# Mutating a nanobody against Csm2

The starting design is a 113-residue nanobody set against a largely helical surface of Csm2, a type III-A CRISPR-associated protein from Haliscomenobacteraceae.

Target: MAYQRQKRGQNEHIQVPDFQKTWIQEGIKGDAITFAEKLGEKLAQERFTTSQIRNFYGELKRIQLKGIASHKSAFHLLRPKLAYAAKRAEKSGGRGANRFKDEIFKAHQAVNIDENGFEDRFQNFCDLCEAILAFHKASGGKD

Starting nanobody: QVQLQESGGGLVQPGGSLRLSCAASGTDYILLRLGWYRQAPGKERELVASITLLGDTKYAESVEGRFTISRDNVKNTLYLQMNSLKPEDTAMYYCRDEVTKSWGQGTQVTVSS

Modelled complex:
Amino acid sequence: MAYQRQKRGQNEHIQVPDFQKTWIQEGIKGDAITFAEKLGEKLAQERFTTSQIRNFYGELKRIQLKGIASHKSAFHLLRPKLAYAAKRAEKSGGRGANRFKDEIFKAHQAVNIDENGFEDRFQNFCDLCEAILAFHKASGGKD
Amino acid sequence: QVQLQESGGGLVQPGGSLRLSCAASGTDYILLRLGWYRQAPGKERELVASITLLGDTKYAESVEGRFTISRDNVKNTLYLQMNSLKPEDTAMYYCRDEVTKSWGQGTQVTVSS
């Protein structure tokens, strides 16, 4: 069961720490978990839905299960897919999709998929994304 | 940094059961991916089971159906329920935080008549 932490009210100010590319490049640490928690809470507050994040996560899990080394093109395609999804969600008034996209773009770039060591960095990227999903669900993110 | 401490090992007869625990300390945050590994004398350390924060599990073929991995996210504790134990399960069992690559000290499981 995922960790449950319910924030009260939509008026609560949530400060999301700055993304640090070292979480992807060197490894996930406790400050990355705090980032994922605050981002997940913020995304729920900004009406980003579990179906939106689940669609992204499903693509990521598919790449992970089939093997990143032979699926680098699918990894690259995550960016335009996410950008397009965020633009469409913007027309619906939800700000969470753009926030998710902006943070994921930073982490995606840090993977440096074409450089040696990409497999570990991709795993760190996956771990960060899973944490964001878990905290988004724990914060009452809607399906 | 994360400190992991296993417990629950011991001597048990074939067909018996044991429940291993792994307590995490030295951190205020929840761990993302956790695993149980084992190492028999003269063999390589091998993955036994793993579990993610979302509850996805994976098992070695040799233990599937007999062992159950679980976690308590409030206590930040990992468990391994081992049923129908066989002499081949005799090993030092280690928990691991797969993200930080931190190991526990291990707990001995011995299955013998």

Numbering runs sequentially along each chain, without an antibody scheme. In the first binding loop, CDR1, Tyr29, Ile30 and Leu32 rest against the target, and Arg33 forms a salt bridge with target Asp127. CDR2 gathers around target Glu130 and Ala134, while Val99 in CDR3 meets target Ile28. All structures and binding changes here are a model's predictions for each variant, not measurements.

## Tyr29 to Ser, Thr52 to Trp

Predicted affinity falls sharply with this pair. Tyr29 originally covers target Gly30 and Ile33, and Thr52 hydrogen-bonds to target Glu130. The variant cannot be placed reliably; lost ring contacts or crowding by tryptophan could be responsible.

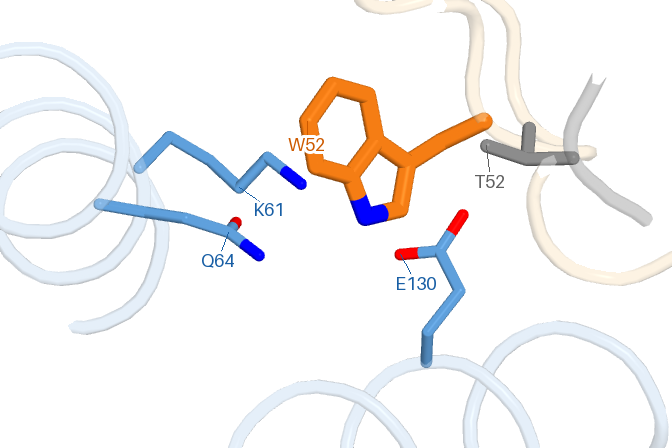
Thr52 to Trp, with the old side chain gray, the new one orange, and target Lys61, Gln64 and Glu130 blue. Here and below, any dashes link polar atoms that lie close in one sampled model; the text follows the consensus of the predictions, so the two can differ.

## Thr52 to Gly, Thr100 to Asn

These mutations are expected to hurt badly. Glycine removes the hydroxyl that bonds to target Glu130, whereas Thr100 in CDR3 only grazes target Ile28. That makes position 52 the likelier cause, though no dependable structure confirms it.

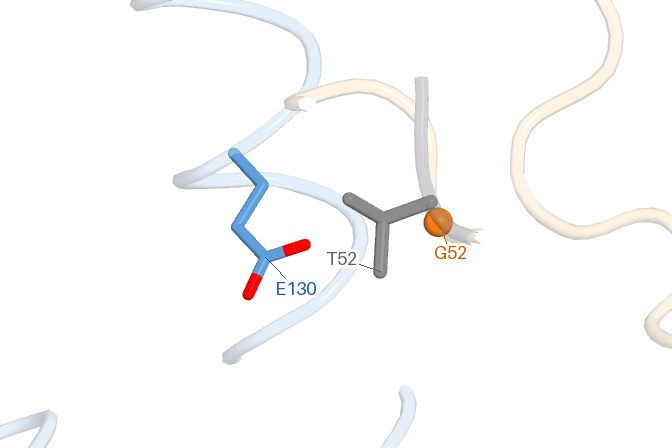
Thr52 to Gly beside target Glu130.

## Tyr29 to Ile, Leu54 to Asp

The modelled interaction gets much weaker, and the placement becomes uncertain. Leu54 lies against target Glu130, Leu133 and Ala134, where aspartate would face a like charge and nonpolar neighbors. Losing the Tyr29 ring may also matter.

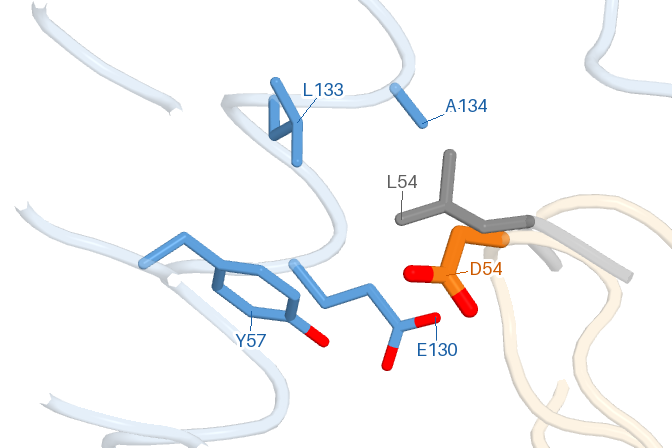
Leu54 to Asp, overlaid on the earlier pose, with target Tyr57, Glu130, Leu133 and Ala134.

## Leu32 to Tyr, Leu53 to Gln

Replacing both leucines lowers predicted affinity greatly. Leu32 fits among target Ile33, Asp127 and Ala131, and Leu53 touches target Ala134. Tyrosine may be too large or glutamine too polar, but their contacts are unresolved.

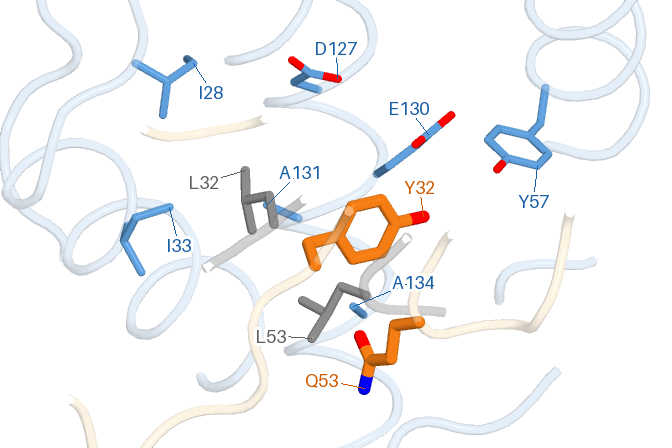
Leu32 to Tyr and Leu53 to Gln near target Ile33, Asp127, Ala131 and Ala134.

## Tyr29 to Phe, Leu32 to Lys

This variant is expected to bind far more weakly and has no clear orientation. Phenylalanine keeps the ring at 29, so suspicion falls on lysine, which would bring a charge beside nonpolar target Ile33 and Ala131.

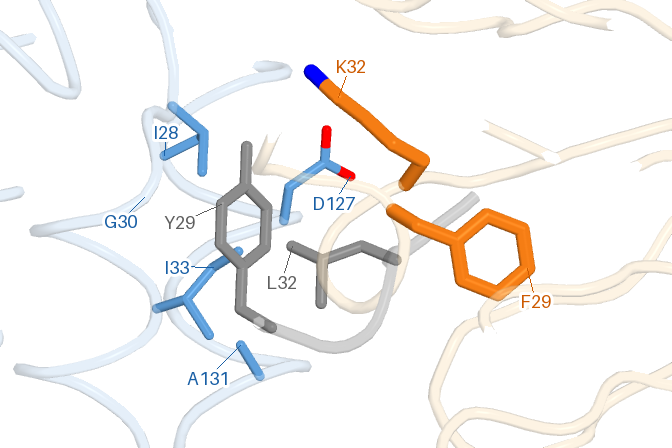
Tyr29 to Phe and Leu32 to Lys near target Gly30, Ile33, Asp127 and Ala131.

## Leu53 to Tyr

Tyrosine alone weakens the modelled interaction. Leucine's contact with target Ala134 gives way to an uncertain arrangement, perhaps because a rigid ring fits poorly so close to the helix.

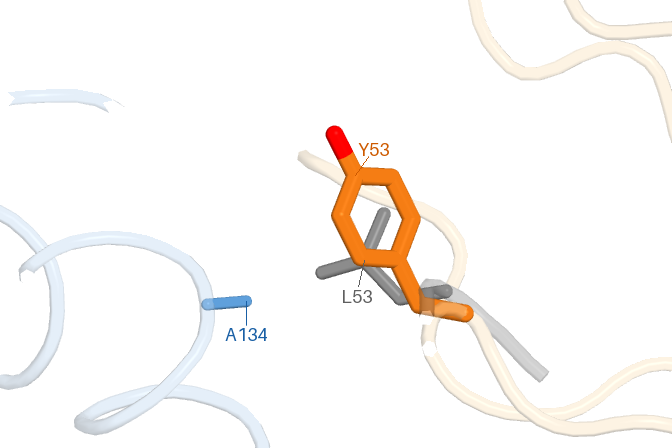
Leu53 to Tyr beside target Ala134.

## Tyr29 to Arg, Val99 to Leu

Predicted affinity falls with these mutations. The original residues meet target Ile33 and Ile28, respectively. Added charge or bulk could disturb this nonpolar patch, although the variant's position is too doubtful to tell.

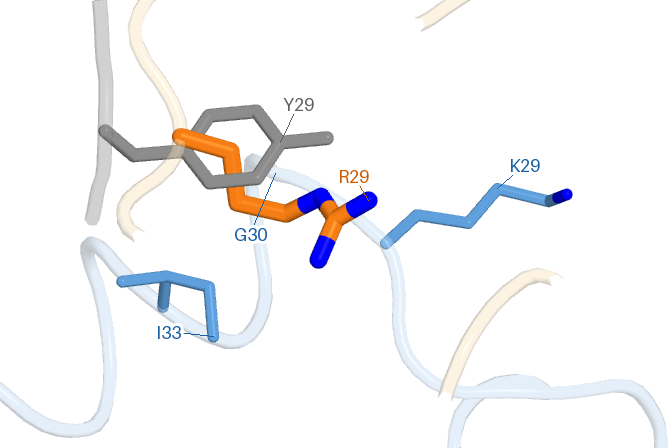
Tyr29 to Arg, overlaid on the earlier pose, with target Lys29, Gly30 and Ile33.

## Thr52 to Ser, Asp56 to Phe

This pair is expected to help, and the variant replaces the starting design as the running best. Serine preserves the hydrogen bond to target Glu130. Phenylalanine removes a negative charge near that glutamate and lightly brushes it, along with target Tyr57 and Lys61.

Relief of repulsion plausibly outweighs the contacts lost between binder Leu32 and target Ile33 and between binder Leu54 and target Leu133. Neither mutation is tested alone.

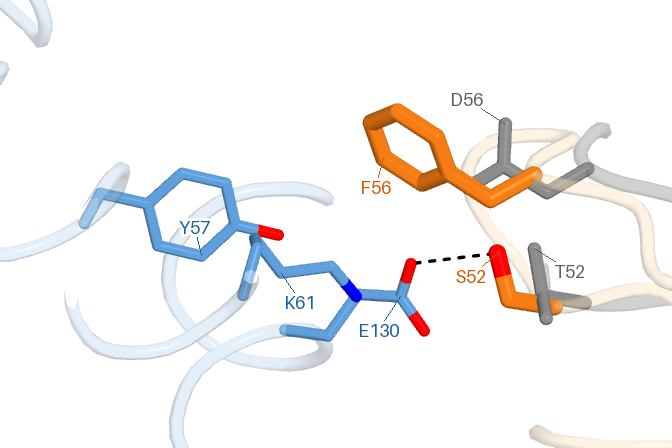
Thr52 to Ser and Asp56 to Phe with target Tyr57, Lys61 and Glu130.

## Val99 to Asp

Aspartate lowers predicted affinity relative to the new running best. It still touches target Ile28 but brings a negative charge near target Asp127. That repulsion probably costs more than binder Leu32 and Leu54 gain through added contacts.

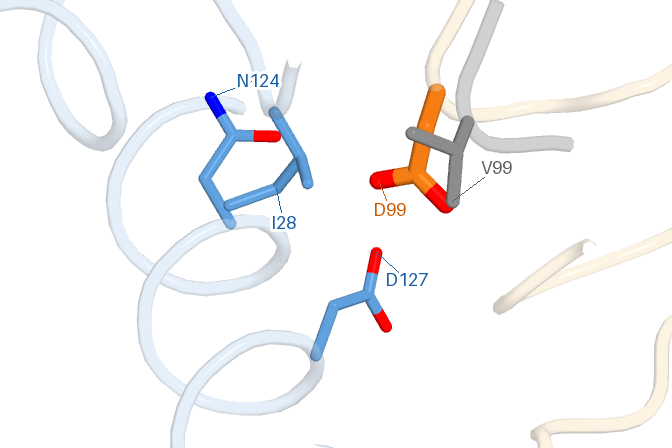
Val99 to Asp with target Ile28, Asn124 and Asp127.

## Glu98 to Phe, Thr100 to Asp

The modelled interaction gets stronger, and both CDR3 mutations join the running best. Neither old residue contacts the target consistently. Phe98 now skims target Ile28 and Gln123, while Asp100 finds no steady partner.

The nanobody also shifts. Leu32 regains target Ile33, Leu54 gains a backbone hydrogen bond to target Glu130, and Phe56 reaches target Leu65. Meanwhile, Tyr29 leaves target Gly30, and Leu53 and Leu54 leave target Ala134. The benefit may come from this repositioning and cannot be assigned to either mutation.

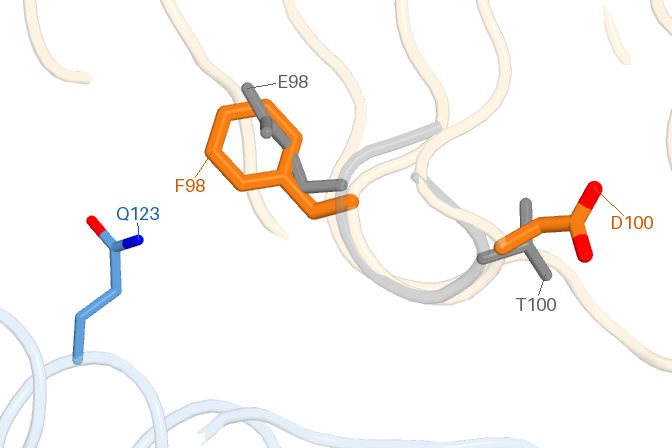
Glu98 to Phe and Thr100 to Asp with target Gln123, the old binder overlaid on the new pose.

## Ser50 to Leu, Leu53 to Lys

Predicted affinity drops steeply with this CDR2 pair. Ser50 sits just within reach of target Gln123, and the Leu53 backbone bonds to target Glu130. Extra bulk or charge might displace the loop, but no reliable arrangement emerges.

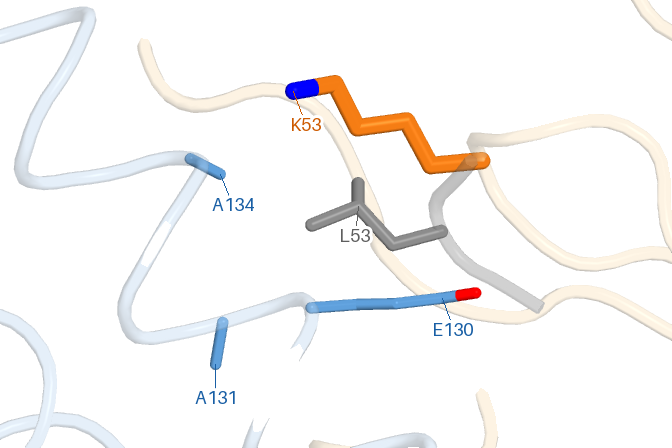
Leu53 to Lys with target Glu130, Ala131 and Ala134.

## Ile30 to Ala, Leu54 to Tyr

Together these are expected to hurt greatly. Ile30 rests on target Phe135, whereas alanine only grazes target Ile33. Tyr54 keeps the contacts with target Glu130 and adds packing and a hydrogen bond at target Ala134. Losing isoleucine may dominate, though tyrosine could carry an unseen cost.

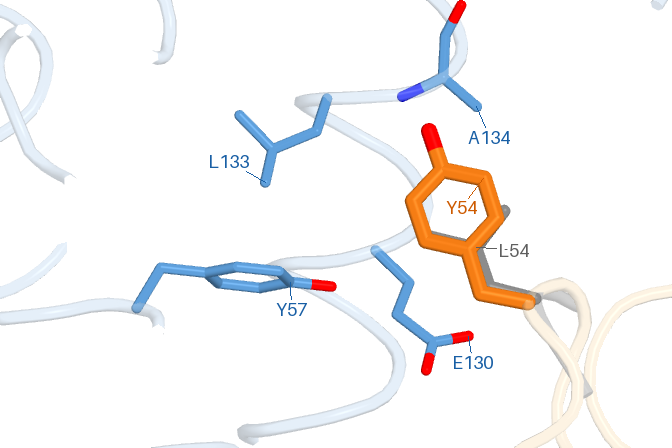
Leu54 to Tyr with target Tyr57, Glu130, Leu133 and Ala134.

## Arg33 to Tyr, Phe56 to Ser

The modelled interaction becomes far weaker, with no settled placement. Tyrosine cannot reproduce the salt bridge to target Asp127, and serine lacks the ring that lies against target Gln64 and Leu65. Either loss could explain the result.

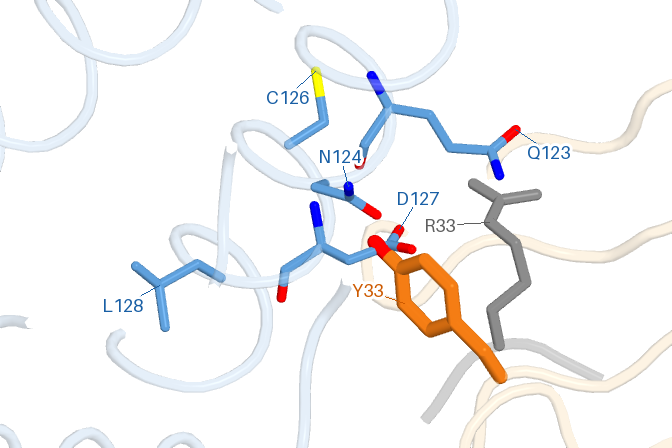
Arg33 to Tyr, overlaid on the earlier pose, near target Gln123 and Asp127.

## Leu32 to Trp

This single mutation cuts predicted affinity sharply. Leucine nestles against target Ile33 and Ala131. The variant's contacts are uncertain, but the result suggests a space too tight for tryptophan, consistent with the earlier tyrosine variant.

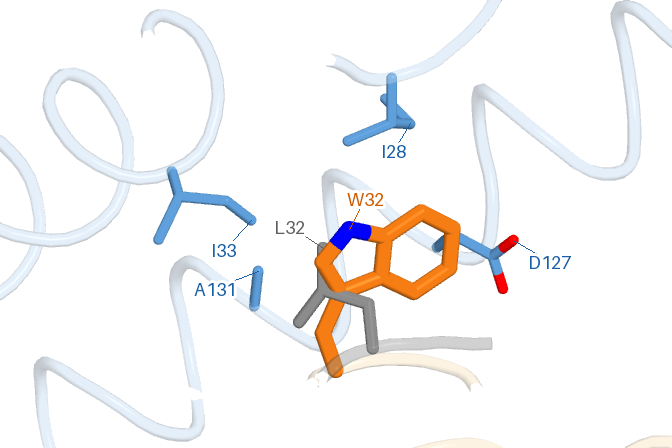
Leu32 to Trp with target Ile28, Ile33, Asp127 and Ala131.

## Asp28 to Pro

Predicted affinity rises, and proline is carried into the running best. Neither residue steadily touches the target, so contacts do not explain the gain. Proline restricts the backbone and may hold CDR1 in a useful shape.

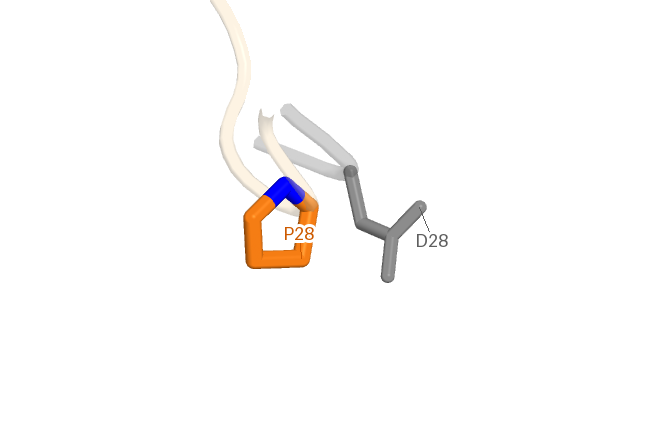
Asp28 to Pro, with no target residue close enough to draw.

## Ser52 to Arg, Phe56 to Asp

This combination is expected to hurt severely and leaves the orientation unclear. Arginine could attract target Glu130 but may not fit where serine bonds to it. Aspartate restores the earlier charge and removes the ring beside target Gln64 and Leu65.

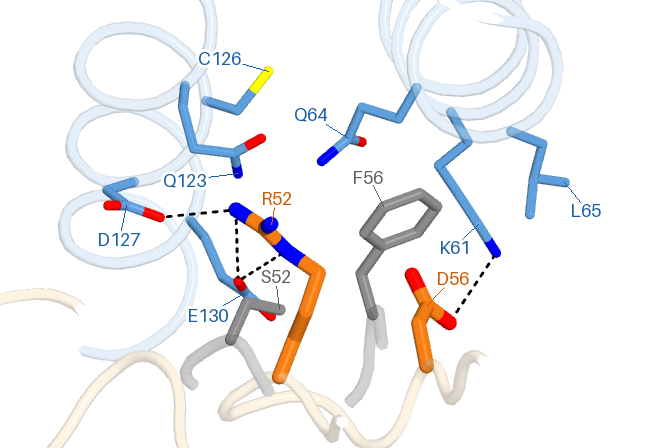
Ser52 to Arg and Phe56 to Asp near target Gln64, Leu65, Asp127 and Glu130.

## Tyr29 to His, Phe56 to Asp

Predicted affinity falls a long way. His29 retains target Ile33 and adds Gly30. Asp56 trades packing against target Gln64 and Leu65 for a salt bridge with target Lys61, but also approaches target Glu130. Among other changes, binder Lys58 loses its hydrogen bond to target Gln123. The salt bridge apparently cannot offset the repulsion and lost contacts.

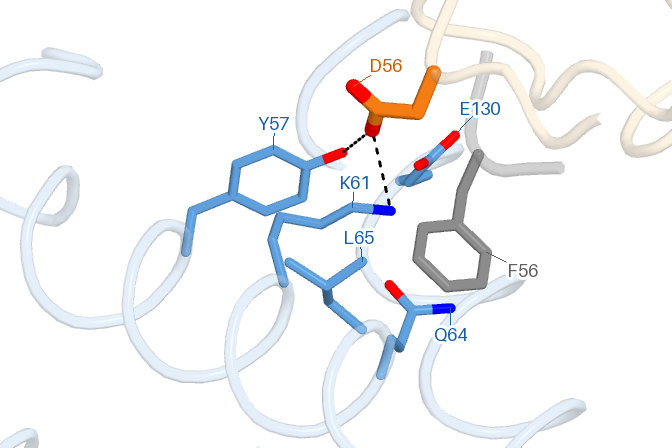
Phe56 to Asp with target Tyr57, Lys61, Gln64, Leu65 and Glu130.

## Ser52 to His, Leu54 to Tyr

These mutations make the modelled interaction much weaker. Both original residues hydrogen-bond to target Glu130, Leu54 through its backbone. The larger rings may crowd that site, though the variant cannot be positioned with confidence.

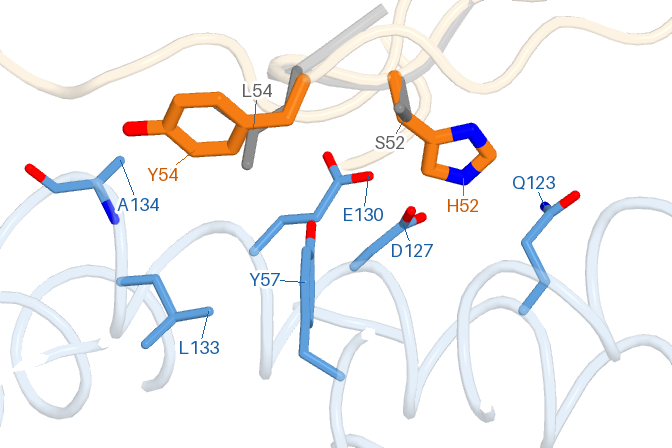
Ser52 to His and Leu54 to Tyr, overlaid on the earlier pose, near target Glu130, Leu133 and Ala134.

## The resulting design and what the target favors

The overall best carries Asp28 to Pro, Thr52 to Ser, Asp56 to Phe, Glu98 to Phe and Thr100 to Asp. Its interface is confidently modelled, and its predicted binding is far stronger than the starting design's.

Final nanobody: QVQLQESGGGLVQPGGSLRLSCAASGTPYILLRLGWYRQAPGKERELVASISLLGFTKYAESVEGRFTISRDNVKNTLYLQMNSLKPEDTAMYYCRDFVDKSWGQGTQVTVSS

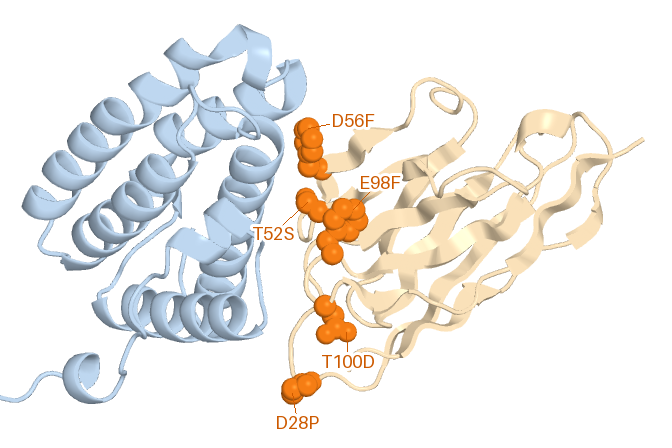
The final complex, with the target pale blue, the binder pale orange and the mutated side chains as orange spheres.

The predictions favor a binder that complements two acidic target residues. Target Asp127 pairs with positively charged Arg33. Target Glu130 accepts hydrogen bonds from a small hydroxyl side chain at binder position 52 and from the backbone at 53 and 54, where leucines remain preferred. Binder Lys58 adds a hydrogen bond to target Gln123.

Around this polar center, the predictions favor nonpolar or aromatic binder side chains: Tyr29, Leu32 and Val99 around target Ile33, Ile30 against target Phe135, and Phe56 against target Gln64 and Leu65. Pro28 and the combination of Phe98 and Asp100 appear to help indirectly.

They disfavor acidic side chains at binder positions 99 and probably 54 and 56, large rings at 32 and 53, and probably bulk at 52. Advice on 28, 32, 53 and 99 rests on single mutations; the rest is inferred from pairs and modelled contacts.